# A nanobody against a Rosoideae S-protein homolog

We start with a nanobody that lays its three binding loops across the strands and neighbouring loops of our target, an S-protein homolog from Rosoideae. All structures and binding effects here are model predictions, and experiments might show otherwise.

Target: MNTLATFSLFLLLTLYLVGSSTADYKANIFNNLPGNANLTVHCKSAGSDLGTQTITYLHDFTWTINNILKCDMSWGNVKGNFDIFDPKRDASRCAYGNTCFWRVKEDGLYLFIQEHKRLELQFKWPGKIFA

Starting design: QVQLVESGGGLVQAGGSLRLSCAASGFTISTSAMAWFRRAPGKEREFVAAILVFIGSTYYTDSVKGRFTISRDHAKNTVSLQMNSLRPEDTAVYYCARTNDFDGLTRASSYYYWGQGTRVTVSA

Modelled complex:
Amino acid sequence: MNTLATFSLFLLLTLYLVGSSTADYKANIFNNLPGNANLTVHCKSAGSDLGTQTITYLHDFTWTINNILKCDMSWGNVKGNFDIFDPKRDASRCAYGNTCFWRVKEDGLYLFIQEHKRLELQFKWPGKIFA
Amino acid sequence: QVQLVESGGGLVQAGGSLRLSCAASGFTISTSAMAWFRRAPGKEREFVAAILVFIGSTYYTDSVKGRFTISRDHAKNTVSLQMNSLRPEDTAVYYCARTNDFDGLTRASSYYYWGQGTRVTVSA
């Protein structure tokens, strides 16, 4: 049995496990909608139903998760389904404090991009057109 | 109920120092952007300093860089402004402000919650 091959396999396995996002992350969702609108959010993580939250105007809510987080969101007549956390997409983007900061606005969902230190639009609401 | 209460204002000689504190209740500051604004007599509110509390990134208006330091204390749920080398033009009412909208941190209109302010007077 080759010692270098065994060591390389161990290193690859540890890198794979780290890349699988086994650490807990936080998804923070802030309601920045107009007109004092409430945001209804129903999330599932890896098939587990995490329930429904009503995030009132200018308030936030935080999920702790370690896997894909899919959320149905609605306000007024607007609704959509979004991947709020994806370990492959978001582990590096949210690495500082393992936290993704989402800001929900009239035109869509913004994520705070830590490397750029700014909010950047990630998803538009389906079926809405904004100027 | 979100509340912000400033303290630490007062009268100080030019060249002196003051430390302002903002005690937050009704929320945990760690997910917020927090800022200090000031309003001198006859003027509009002007940006002084901000901090993205979780990440620790700080922003300052040019006239206070190197003299003022904004800081946070997660355990006490407070934000502070250390003001050194004070000048008469620093005389103002200083306001603590909060937003969870991380955009436009230097604009007063970006902040949704405000304290009542603490008065700082710097004498010549």

Numbering runs sequentially along each chain, with no antibody scheme. In CDR1, binder T31 hydrogen-bonds to target D60. In CDR2, binder F54 lies against target Y96 and F101, while binder L52 and I55 meet target F112. In CDR3, binder F102 also reaches target F101 and F112, with polar contacts nearby from binder N100, D101 and Y112.

Each round makes replacements in the best binder so far, which we call the template.

## CDR2 and its neighbours at the aromatic patch

We begin with L52G and N100D. The leucine rests on target F112; the asparagine touches target F30 and hydrogen-bonds to D60 and, through the backbone, R103. Of the two designs, the template is by far the better predicted binder. The variant has no reliable placement, so we have no contacts to read. An acid beside target D60 may be repelled, and glycine gives up the leucine's packing.

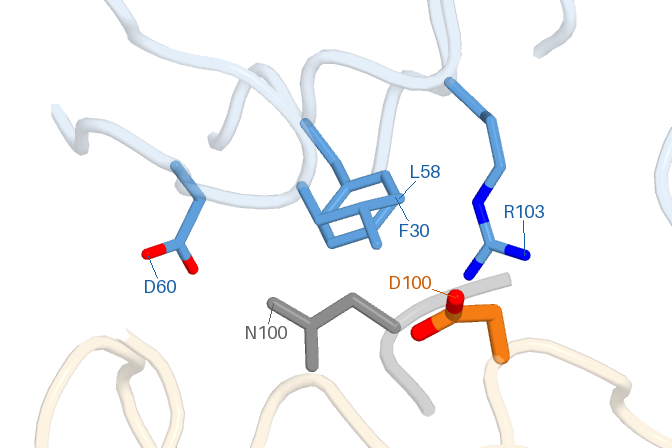
N100D near target F30, D60 and R103, with the old side chain gray, the new one orange and target residues blue. Dashes in these pictures mark polar contacts in a single prediction; the text follows the consensus of the predictions, so the two can differ.

Next come T31S and F54G. The threonine contacts target N28, D60 and F101; the phenylalanine covers target Y96, G97, T99 and F101. Adding these replacements should make binding weaker. Serine still bonds to target D60 and has a backbone bond to R103, but glycine only grazes F101. Binder I55 now reaches target F101, apparently without making up for the missing ring.

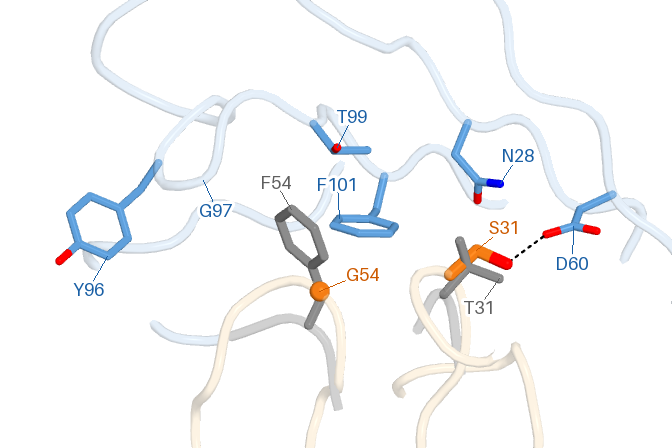
T31S and F54G beside target N28, D60, Y96 and F101.

Now take I55F and G104D. The isoleucine touches only target F112, and the glycine has no lasting contact. The predicted hold tightens, and this becomes our template. Binder F55 spreads across target Y96, F101, F112 and Q114, while binder D104 finds no steady partner. A broad ring among aromatic neighbours is the likelier explanation, though the replacements are not tested separately.

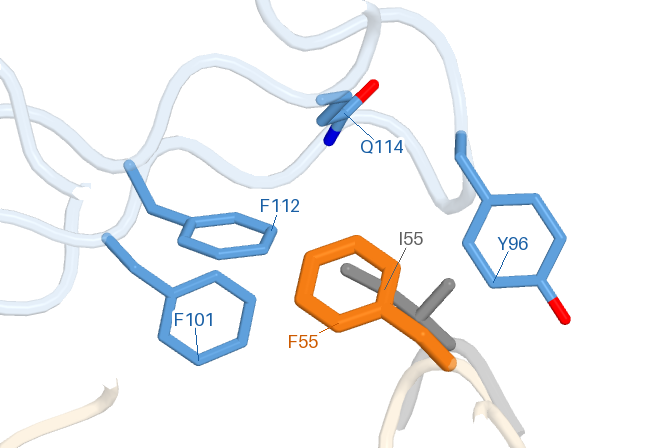
I55F among target Y96, F101, F112 and Q114.

F54V and F55I replace both rings on the patch around target Y96 and F101. The template is predicted to bind far better. Valine reaches only target F101, isoleucine only Y96, and binder D103 loses a contact with target L119. These smaller, branched side chains probably cannot span the patch.

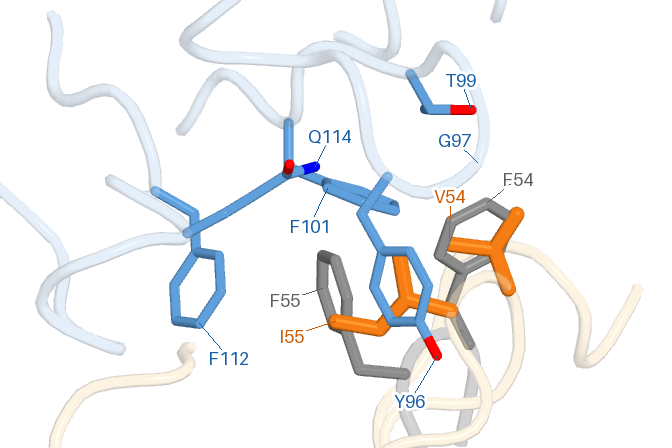
F54V and F55I beside target Y96, T99, F101 and F112.

What about T31N, at the contact with target N28, D60 and F101, together with F54Y, against the target's Y96 loop? Binding should be much weaker. Tyrosine keeps the ring's contacts and adds hydrogen bonds to target T99 and the G97 backbone, while asparagine loses target N28. The new bonds may not repay the cost of taking a hydroxyl out of water, or the asparagine may be responsible.

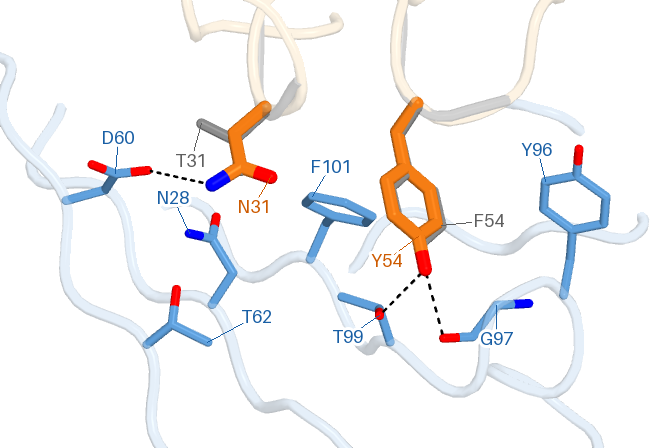
T31N and F54Y near target N28, D60, G97 and T99.

We turn to F55D and D104P, changing the ring that spans target Y96 and F112 and an aspartate with no steady partner. The modelled hold loosens sharply. Binder D55 keeps target Y96 and forms a salt bridge with K117, but gives up F101, F112 and Q114. Binder F54 also trades target G97 and T99 for F112. A charge pair seems a poor substitute for aromatic packing here.

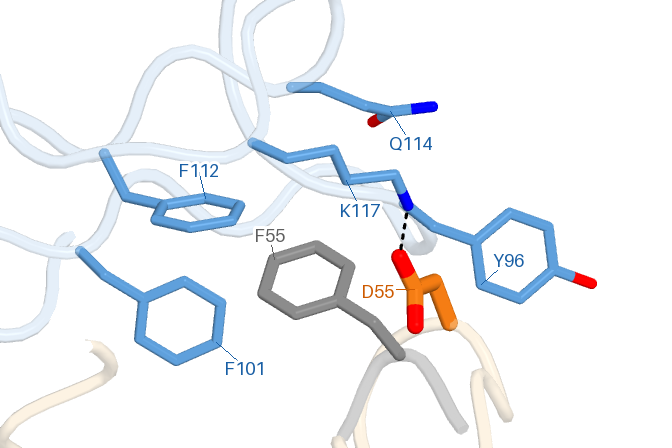
F55D with target Y96, F101, F112 and K117.

F54Y now comes with N100I, at the asparagine touching target F30 and R103. The prediction strongly favors the template. The variant cannot be placed with confidence, so contacts offer no explanation, though isoleucine may suit the polar surroundings poorly.

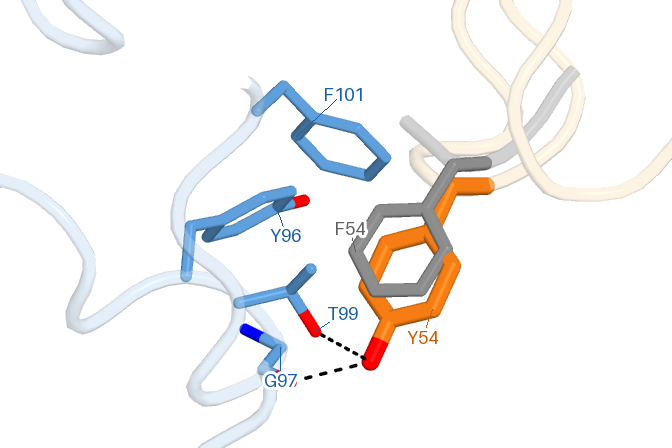
F54Y beside target Y96, G97, T99 and F101.

At those same sites, on the target's Y96 loop and F30, we try F54L and N100S. These should weaken binding greatly. Leucine misses target Y96. Serine preserves the asparagine's contacts, yet its CDR3 neighbours lose theirs with target K105, R103 and L119. Perhaps the asparagine helps hold that loop in shape.

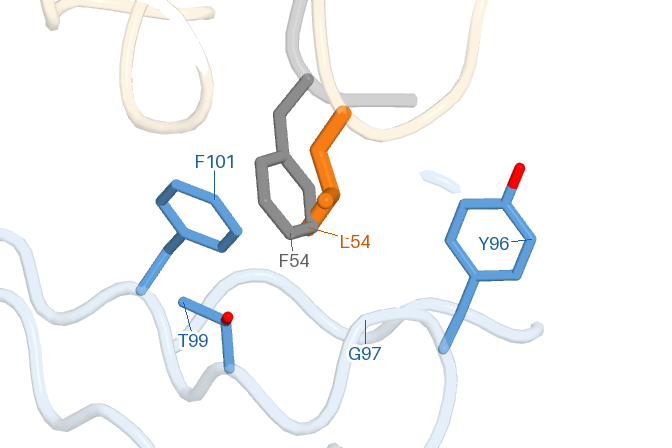
F54L against target Y96, G97, T99 and F101.

This round pairs F54Y, on the same target loop, with Y113W, where tyrosine only brushes target L58. The predicted grip loosens considerably. Tryptophan settles against target L58, and binder Y54 again adds its hydrogen bonds, so the contacts do not explain the result. Every variant carrying F54Y has fared badly, which casts suspicion on the hydroxyl without isolating it.

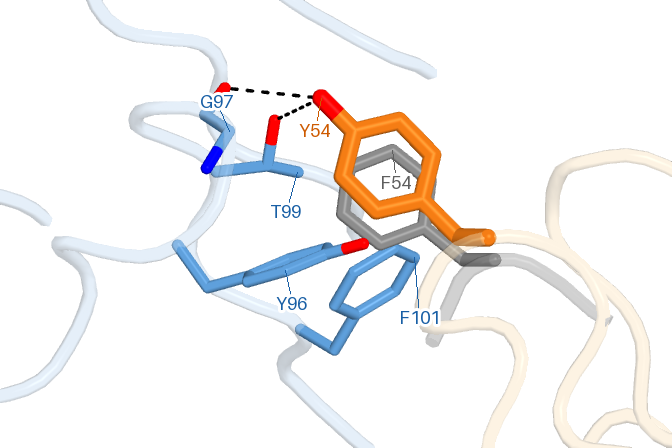
F54Y with target Y96, G97, T99 and F101.

Consider F54N and N100G, again replacing the ring beside target Y96 and the amide beside target F30. The template is the better computed binder by a wide margin. Binder N54 touches only target F101; glycine keeps the backbone bond to target R103 but loses F30. Reduced packing and a more flexible CDR3 could both contribute.

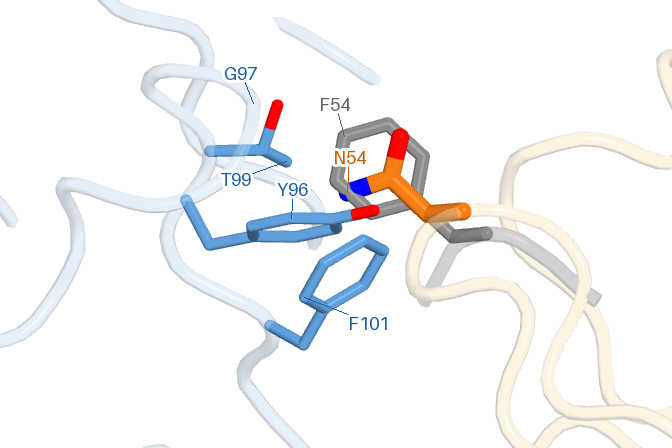
F54N near target Y96, G97, T99 and F101.

## CDR1 and the region around target K105

F27M and T58D change two residues with no stable target contact. Adding them should make binding tighter, and we carry both forward. Binder M27 now rests on target H59, while binder D58 remains unengaged. Flexible methionine may reach a surface the rigid ring does not, although the added charge could also matter.

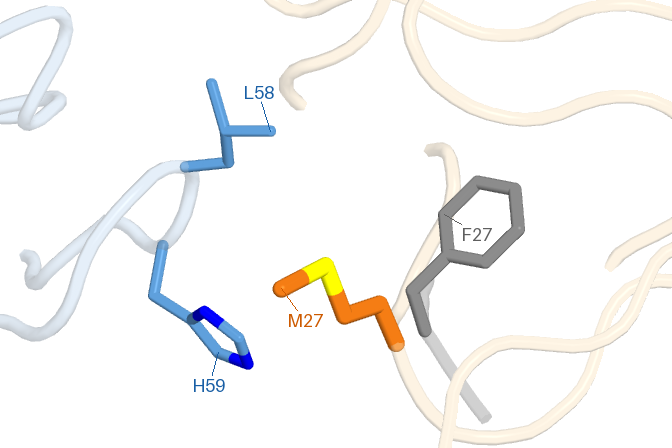
F27M beside target L58 and H59.

Next are T31P and D101W. The threonine hydrogen-bonds to target D60 and R103, and the aspartate pairs with target K105. The expected hold becomes far looser, and no dependable pose emerges. Proline lacks threonine's hydroxyl and constrains the backbone, while tryptophan adds bulk; either could disturb the fit.

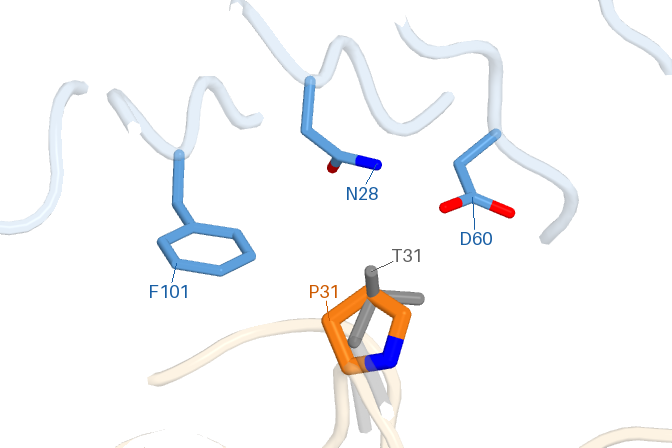
T31P near target N28, D60 and F101.

Now we make Y59E, at a tyrosine without a steady contact, and D101R, at that salt bridge to target K105. Of the two designs, the variant is the better predicted binder, and it becomes the template. Arginine puts a positive charge near target K105, which is normally unfavorable, but binder D103 takes over the salt bridge. That handover may make arginine tolerable. Binder E59 has no lasting contact, so the gain itself remains unexplained.

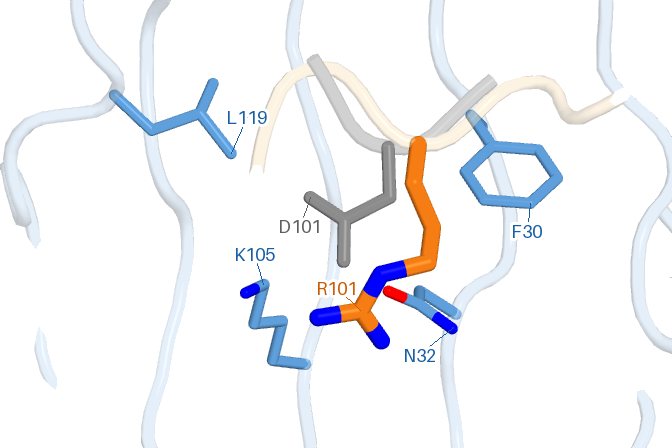
D101R among target F30, N32, K105 and L119.

## CDR3 against the target's strands

F55I and F102V replace two rings that share target F101 and F112; the CDR3 ring also meets target R103 and L119. Binding should be far weaker. The variant finds no convincing position, plausibly because smaller side chains leave this hydrophobic surface poorly covered.

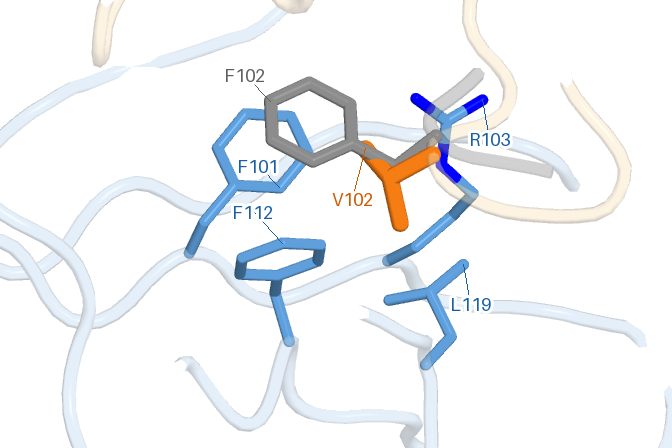
F102V beside target F101, R103, F112 and L119.

F54L and F102Y change the rings at the target's Y96 loop and at L119. The modelled hold slackens greatly. Tyrosine retains the old contacts, but leucine misses target G97 and T99, and binder T31 loses target N28, D60 and R103. Despite new CDR3 contacts with target F30 and D60, the binder seems to shift at CDR1's expense.

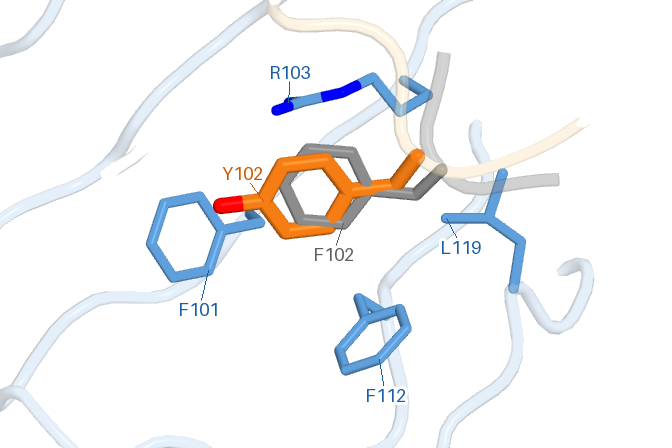
F102Y among target F101, R103, F112 and L119.

Take R101F and D103Y. The arginine sits near target K105, and the aspartate bridges to that lysine while touching target L119. The template is expected to bind much better. With no trustworthy pose, we can only infer that bulky rings, and no acid, suit this charged region poorly.

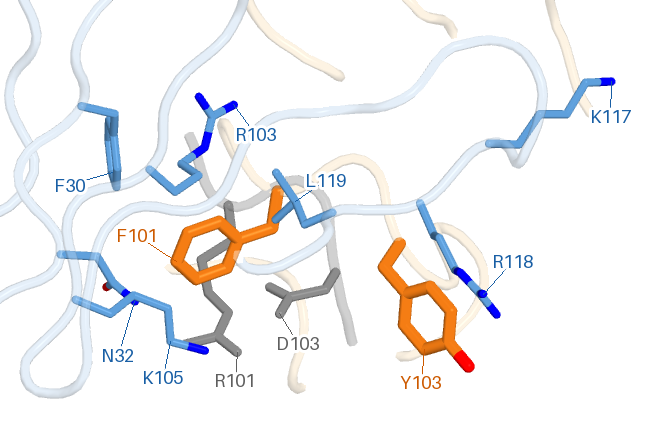
R101F and D103Y near target K105, K117, R118 and L119.

T31Q and F102L alter the threonine bonded to target D60 and the ring against target F101, R103, F112 and L119. Together they should weaken binding substantially. Glutamine hydrogen-bonds to target N28 but loses D60 and R103, perhaps because it is too long. Leucine keeps the ring's partners, though it may fill the space less well.

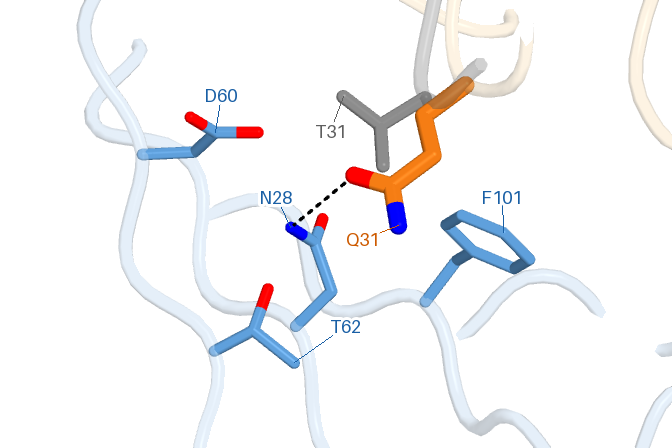
T31Q beside target N28, D60, T62 and F101.

## The interface as a whole

Our best design carries F27M, I55F, T58D, Y59E, D101R and G104D. It is predicted to bind far better than the start, with a confidently modelled interface.

Final design: QVQLVESGGGLVQAGGSLRLSCAASGMTISTSAMAWFRRAPGKEREFVAAILVFFGSDEYTDSVKGRFTISRDHAKNTVSLQMNSLRPEDTAVYYCARTNRFDDLTRASSYYYWGQGTRVTVSA

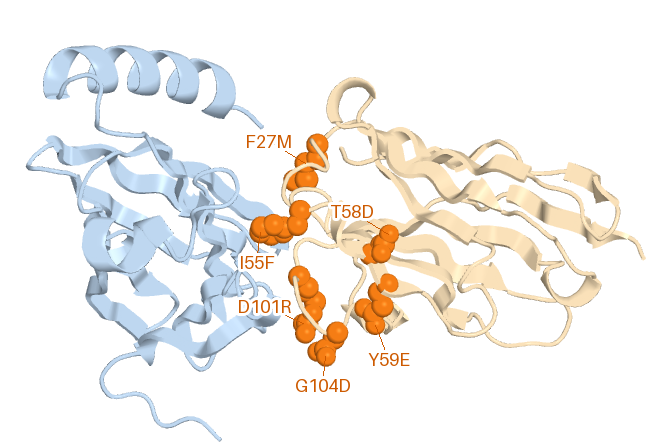
The final complex, with the target pale blue, the binder pale orange and side chains that differ from the start as orange spheres.

So what does this target want? The predictions favor phenylalanines at binder positions 54, 55 and 102, gathered around target F101 and extending to Y96, F112 and L119, with binder L52 alongside. They favor compact polar side chains, binder T31 and N100, by target D60 and R103, and an acid within reach of target K105, supplied best here by the design using binder D103. Binder M27 and Y112 add packing on target H59 and L58.

They disfavor designs that shrink those rings or add hydroxyls to them, replace binder T31 or N100, or put bulky aromatics at binder positions 101 and 103. Because the replacements come in pairs, each individual preference is an inference. Still, in these models, an extra hydrogen bond or salt bridge is no guarantee of improvement, and every gain keeps the aromatic patch well covered.